Mutating a minibinder against a DUF6972 domain-containing protein from Cyanophyceae

Target sequence, possibly one domain of the full protein: MQRLLQREGFVHVFNDEATMLRVAQAIIENGEFTGIIRNNERYGLYFASAIGYRIDINGSQIPLHYGEIKVTGDKYHVIPRTRPSQ

Starting binder, 94 residues: SAALYLAFVSILQNNPRALREMRNLLRGGGADYDDYDDAAAARRGAKKKKAKKKKAEEEEEEPGAPTLSELMRMAFRLSPAQRRATISFLLQLQ

Modelled complex:
Amino acid sequence: MQRLLQREGFVHVFNDEATMLRVAQAIIENGEFTGIIRNNERYGLYFASAIGYRIDINGSQIPLHYGEIKVTGDKYHVIPRTRPSQ
Amino acid sequence: SAALYLAFVSILQNNPRALREMRNLLRGGGADYDDYDDAAAARRGAKKKKAKKKKAEEEEEEPGAPTLSELMRMAFRLSPAQRRATISFLLQLQ
């Protein structure tokens, strides 16, 4: 997290672990495949309430409403975003 | 469609590693890898592309065991109701 802040100027974090669990299950049940971006297959879903926040180095916070699972081979990540990957 | 769901469940039942990986995803097991990573599209710092012989981690396992990518693609050919049934199935198996 600190290294991402220094490189990117912000980080994305889920509200908590329970939210991340709920998001992953919701994507698998109700989400959609959105394409292959940077060698990862992407699956995502919009959420009515914020599932996490983008926090910049100044402490500013932007709510995130899009959950995404990205997959390649046997590797995956569940990440909060503002919109589907481009 | 019911046939497609039954085929998918059969694949999970016959591939213990595949079953385990899907269960790990449902539990959020990969959550601490990256928060967003798309902004790191310029992650070209790593060079060096010496092809390394990968070790045979499961010598007895058959080639063709589905990867998580393949399992996700199969799952998303199912309806949302069938995907919910899959989640229930995976979470009941301990």

The site combined a target helix bearing Q25, I28 and E29 with strands bearing E41, Y43, I69, V71 and Y76, plus a loop at G73 and D74. The binder met it with helices 2 to 5 and adjoining loops. All structures and outcomes here came from computation, and no affinity was measured. Each step was made on the best design so far, called the reference, and compared with it. Mutations always refer to the binder.

Step 1, M72->W in helix 4, was predicted to destabilize the complex severely. The methionine had rested against target Y43 and I69. The variant could not be placed reliably, so its contacts were unknown, but a rigid indole was probably too bulky for a space that suited a slim, flexible chain.

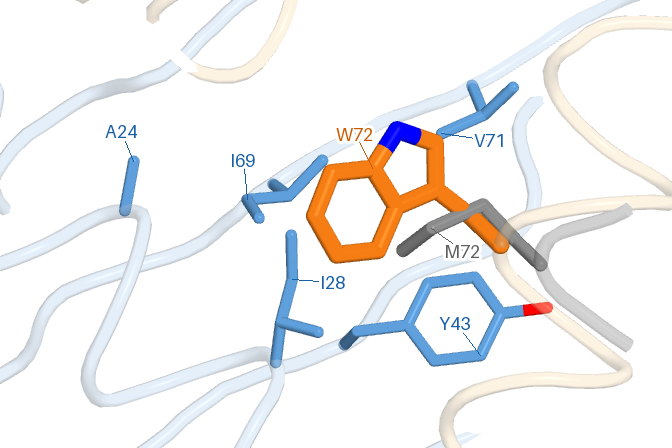
M72->W laid onto the earlier pose near target I28, Y43 and I69, with the old side chain gray, the new one orange and target residues blue. Throughout, dashed lines are the polar contacts of just the one model drawn; a bond that most other predictions lack is treated as absent in the text.

Step 2 paired N24->H in helix 2 with F76->V in helix 4, and the prediction was a large destabilization. H24 still hydrogen-bonded to target Y76 and added packing there. Binder F76 had spanned target I28, G31, E32 and Y43, whereas valine reached only Y43. That lost coverage was a plausible cause, though the mutations were not separated.

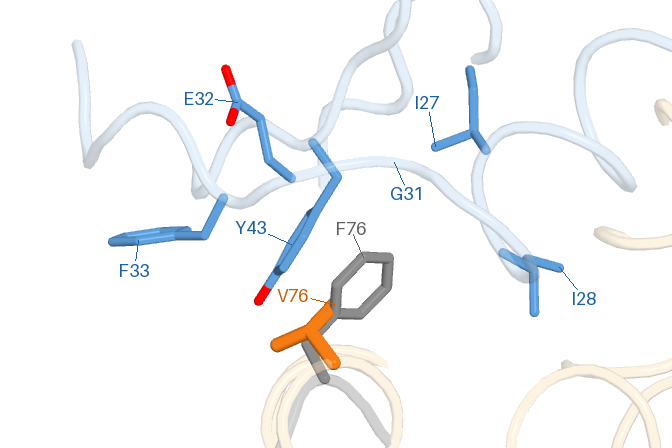
F76->V beside target I28, G31, E32 and Y43.

In step 3, G30->M in a loop and L68->Q in helix 4 were predicted to destabilize the complex greatly. Binder G30 had made a backbone hydrogen bond to target Y76, and L68 had lain against target V71, D74 and Y76. No trustworthy pose emerged. Either restricting a flexible glycine or putting a polar amide into a leucine's place could have been responsible.

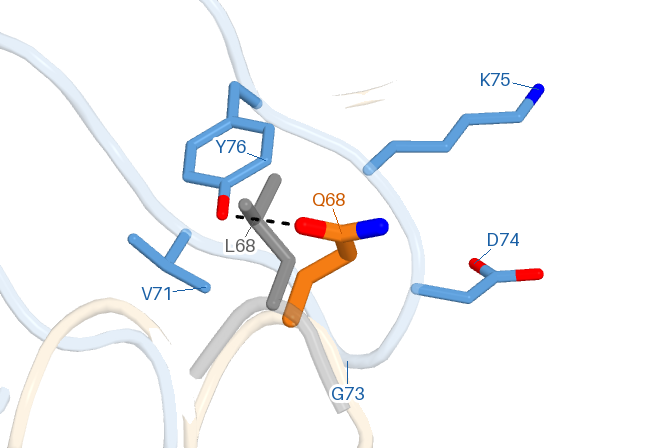
L68->Q with target V71, D74 and Y76.

Step 4, R73->K in helix 4 with R83->K in helix 5, brought a large predicted destabilization. K73 kept the salt bridge to target E41. Binder R83 had hydrogen-bonded to the backbone of target I28, E29 and G31, while K83 merely touched E29. Arginine's broad guanidinium can serve several carbonyls at a helix end, so conserving charge alone was probably insufficient.

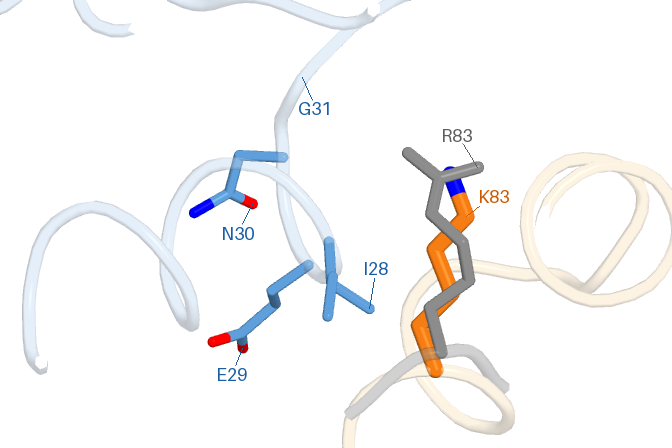
R83->K near target I28, E29, N30 and G31.

Step 5, A41->L in helix 3, was predicted to destabilize the complex. The alanine had no consistent partner, and leucine reached target H77, but binder L25 lost its backbone hydrogen bond to target Y76. Accommodating the new contact may have disturbed the neighbouring ones.

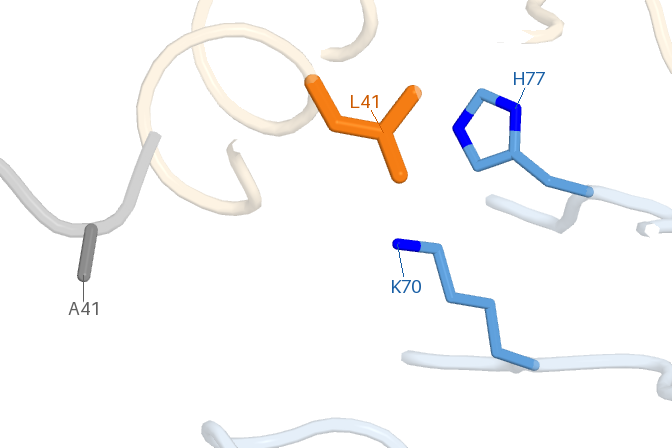
A41->L near target K70 and H77, with the old binder laid onto the new pose.

Step 6, A81->S in helix 5, left predicted stability about the same. Neither side chain engaged the target steadily, which fitted that result, although a salt bridge appeared between binder D35 and target K70. The starting design remained the reference.

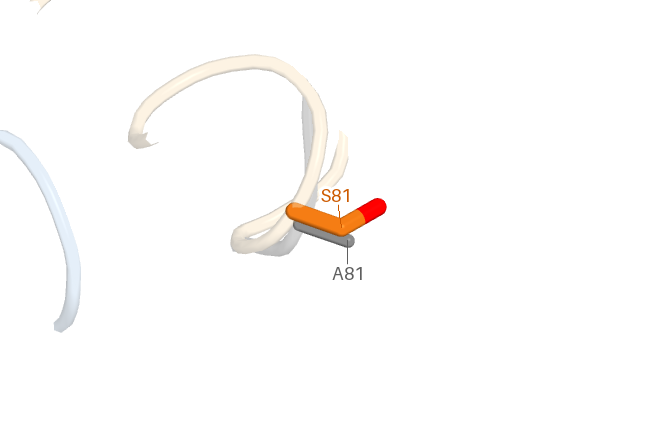
A81->S, with no target residue close enough to draw.

Step 7 combined A31->N in a loop with I87->V in helix 5 and was predicted to stabilize the complex. Alanine had only grazed target V78, while asparagine packed against M20 and V78 and hydrogen-bonded to the V78 backbone. V87 retained isoleucine's contacts with target Q25, I28 and E29. The loop's new grip seemed the likelier explanation, but neither mutation was tested alone. The gain came despite losing the salt bridge from binder R84 to target E29, and both mutations entered the reference.

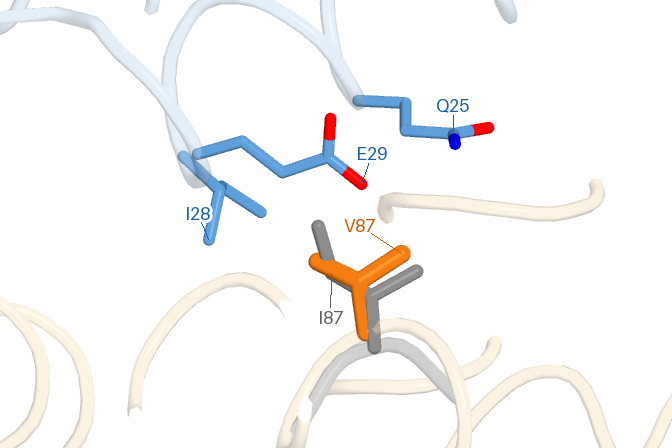
I87->V against target Q25, I28 and E29.

In step 8, A40->R in helix 3 made no appreciable difference to predicted stability. Alanine had been at the fringe of target R7 and E8, and arginine found no lasting partner, not even the glutamate. It was not kept.

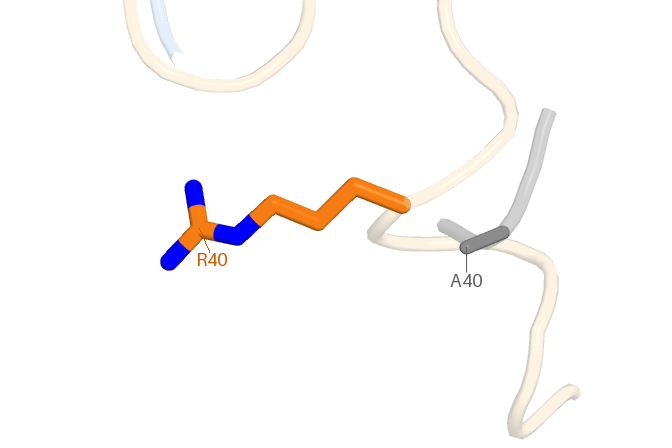
A40->R, with the old binder laid onto the new pose and no target residue near enough to draw.

Step 9, F76->L, was predicted to destabilize the complex sharply. The ring had covered target I27, I28, G31, E32 and Y43, but leucine, like valine earlier, held only Y43. The pose shifted, and binder N31 lost its bond to the target V78 backbone. This single mutation suggested that the patch needed the reach and flat face of a ring as well as hydrophobicity.

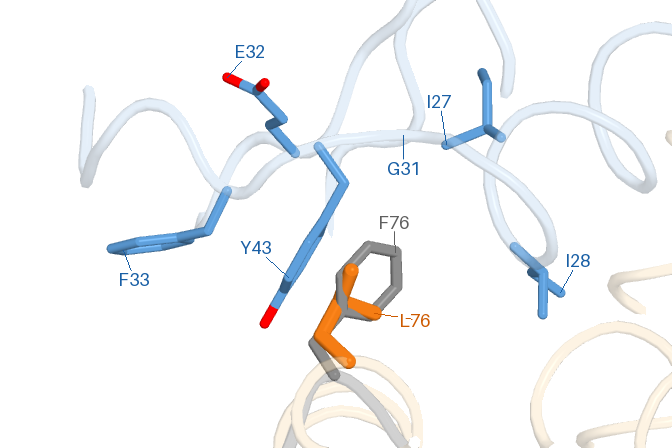
F76->L among target I27, I28, G31, E32 and Y43.

Step 10, G29->L in the loop after helix 2, was predicted to stabilize the complex. Glycine had scarcely met target M20 and Y76, whereas L29 formed a backbone hydrogen bond to Y76, and binder N31 gained packing against target Y76 and H77. Since leucine made no steady packing contact with the target itself, it may have helped by restricting the loop's shape. It was carried into the reference.

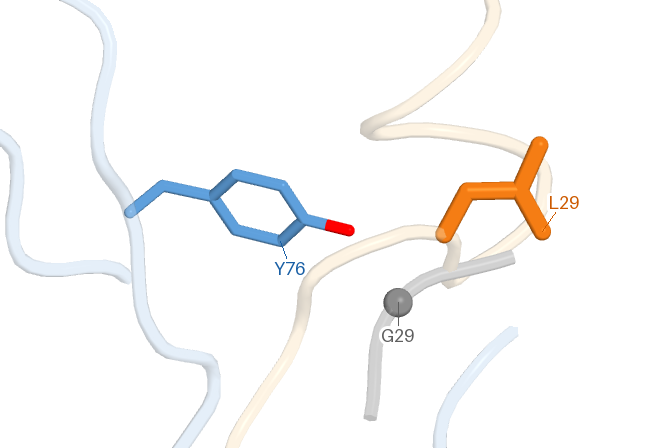
G29->L next to target Y76.

With R73->E in step 11, predicted stability was essentially unchanged, and the reference stayed. Arginine had touched target F33 and formed a salt bridge with E41, while glutamate set a like charge beside E41. Tolerance of this reversal implied that the bridge contributed little, and pointed indirectly to R83->K as the trouble in step 4.

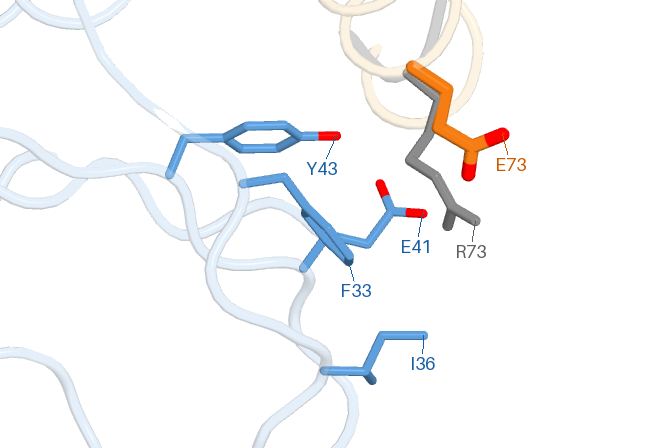
R73->E near target F33 and E41.

Step 12 joined D38->T in helix 3 with S69->P in helix 4, a pair predicted to destabilize the complex. Threonine gave up salt bridges to target R42 and K70. Proline touched target V71 and G73 but lacked serine's hydrogen bonds to E41 and G73, as expected with neither a hydroxyl nor a backbone NH. Binder L68 also lost its backbone bonds to target G73 and D74. Either mutation could have carried the cost.

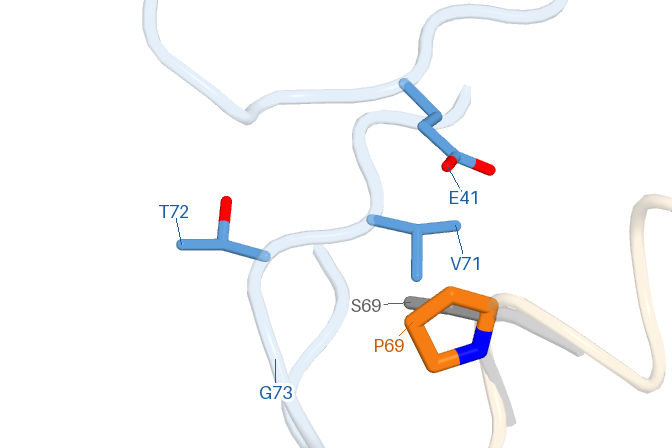
S69->P with target E41, V71 and G73.

For step 13, L68->Y with F76->A, the prediction was strong destabilization. Tyrosine preserved leucine's packing partners and added target K75, though the backbone bond to D74 disappeared. Alanine touched only target Y43. This matched the other losses of the binder's F76 ring, leaving the tyrosine's own effect unresolved.

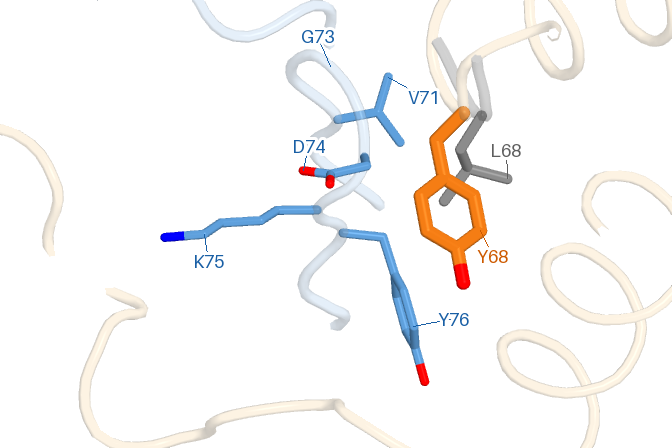
L68->Y beside target V71, D74, K75 and Y76.

Step 14, L25->F and R27->K in helix 2, was predicted to destabilize the complex heavily. Both residues at position 27 only brushed target L21. F25 kept target I69 and Y76 and added I28, but binder N24 lost its bond to target Y76, and binder L26 its contact with target Q25. The larger ring may have pushed its neighbours out of place.

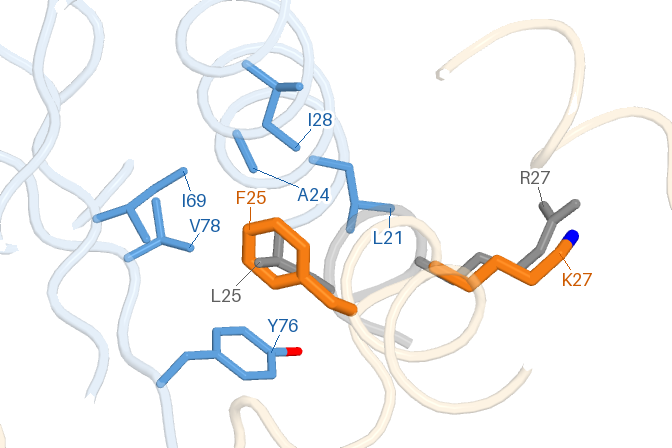
L25->F and R27->K near target L21, I28, I69 and Y76.

Step 15, Y36->F in a loop with A41->E in helix 3, was predicted to be roughly neutral. Tyrosine had skimmed target E8, and phenylalanine leaned on H12. The new glutamate formed salt bridges with target R38, R42 and K70, where alanine had none. These contacts did not explain the flat result, though exposed ion pairs often barely repay the cost of shedding water. Neither mutation was retained.

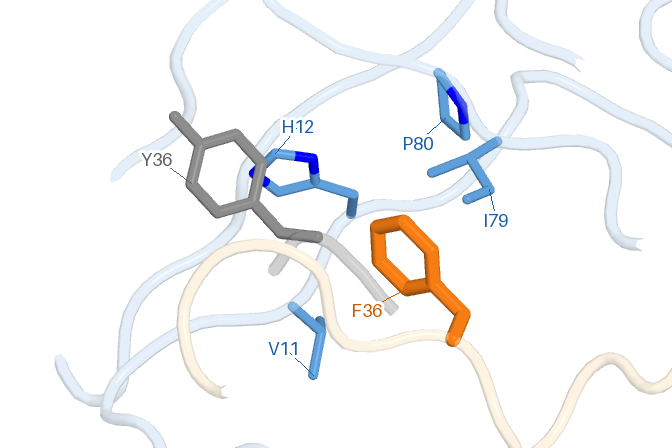
Y36->F near target V11 and H12, with the old binder laid onto the new pose.

Predicted stability also held level in step 16, N31->M, so the reference kept asparagine. Methionine lost the hydrogen bond to the target V78 backbone, but still lay along Y76, H77 and V78 and added M20. Extra packing may have offset the bond, or the bond may have mattered little.

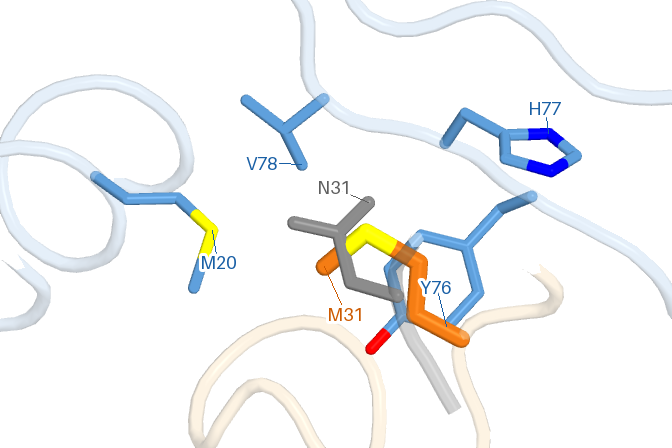
N31->M against target M20, Y76, H77 and V78.

In step 17, L25->R with the loop mutation E61->K was predicted to destabilize the complex drastically. Position 61 had no steady target contact in either form. R25 left target I69 and Y76 for H77, the pose moved, and binder L26 came away from target Q25 and I28. A charged group was probably a poor fit for leucine's hydrophobic seat.

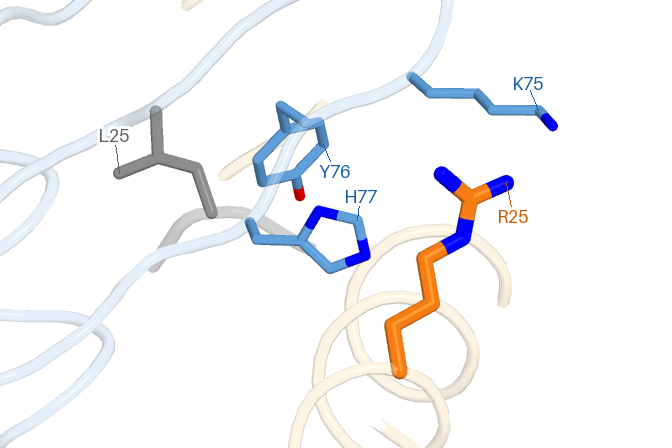
L25->R near target K75, Y76 and H77, with the old binder laid onto the new pose.

Step 18, the loop mutations L29->K and K49->E, changed predicted stability little and was not adopted. Position 49 had no steady partner before or after. K29 preserved the backbone bond to target Y76, supporting the idea that loop conformation mattered more here than a hydrophobic side chain.

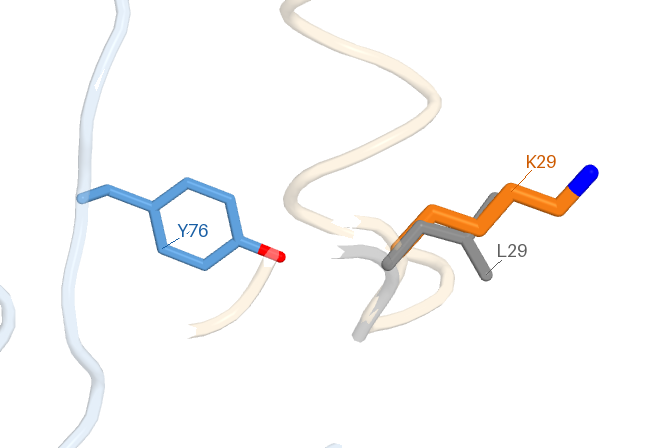
L29->K next to target Y76.

The best design was the one from step 10, carrying G29->L, A31->N and I87->V, which together were predicted to stabilize the complex relative to the start. Its interface was modelled with confidence.

Final sequence: SAALYLAFVSILQNNPRALREMRNLLRGLGNDYDDYDDAAAARRGAKKKKAKKKKAEEEEEEPGAPTLSELMRMAFRLSPAQRRATVSFLLQLQ

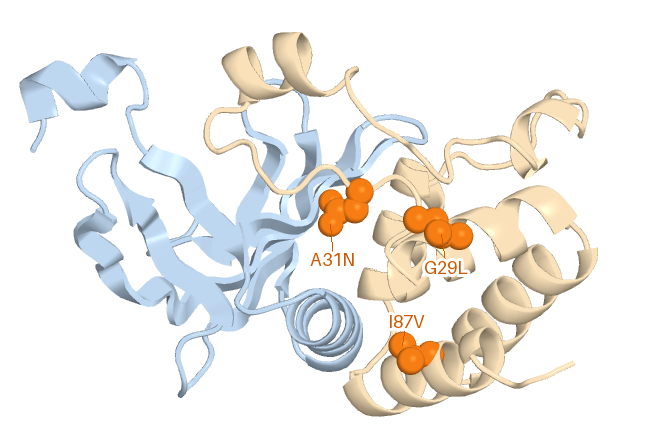
The whole final complex, with the target pale blue, the binder pale orange and side chains that differ from the start as orange spheres.

For this target, the predictions favored a closely fitted hydrophobic centre. The clearest cases were binder F76, spread between target I28 and Y43, and a slim M72 against target Y43 and I69. Paired mutations suggested, less directly, keeping leucines at binder positions 25 and 68 around target Y76, arginine at 83 for the end of the target helix, and a hydrogen-bonding serine at 69 beside target G73. In the loop along target Y76 to V78, the predictions favored leucine or lysine over glycine at binder position 29, and accepted asparagine or methionine at 31. They disfavored shrinking binder position 76, tryptophan at 72, leucine at 41, and variants with a ring or a charge at 25, while extra salt bridges around the rim brought no clear predicted benefit.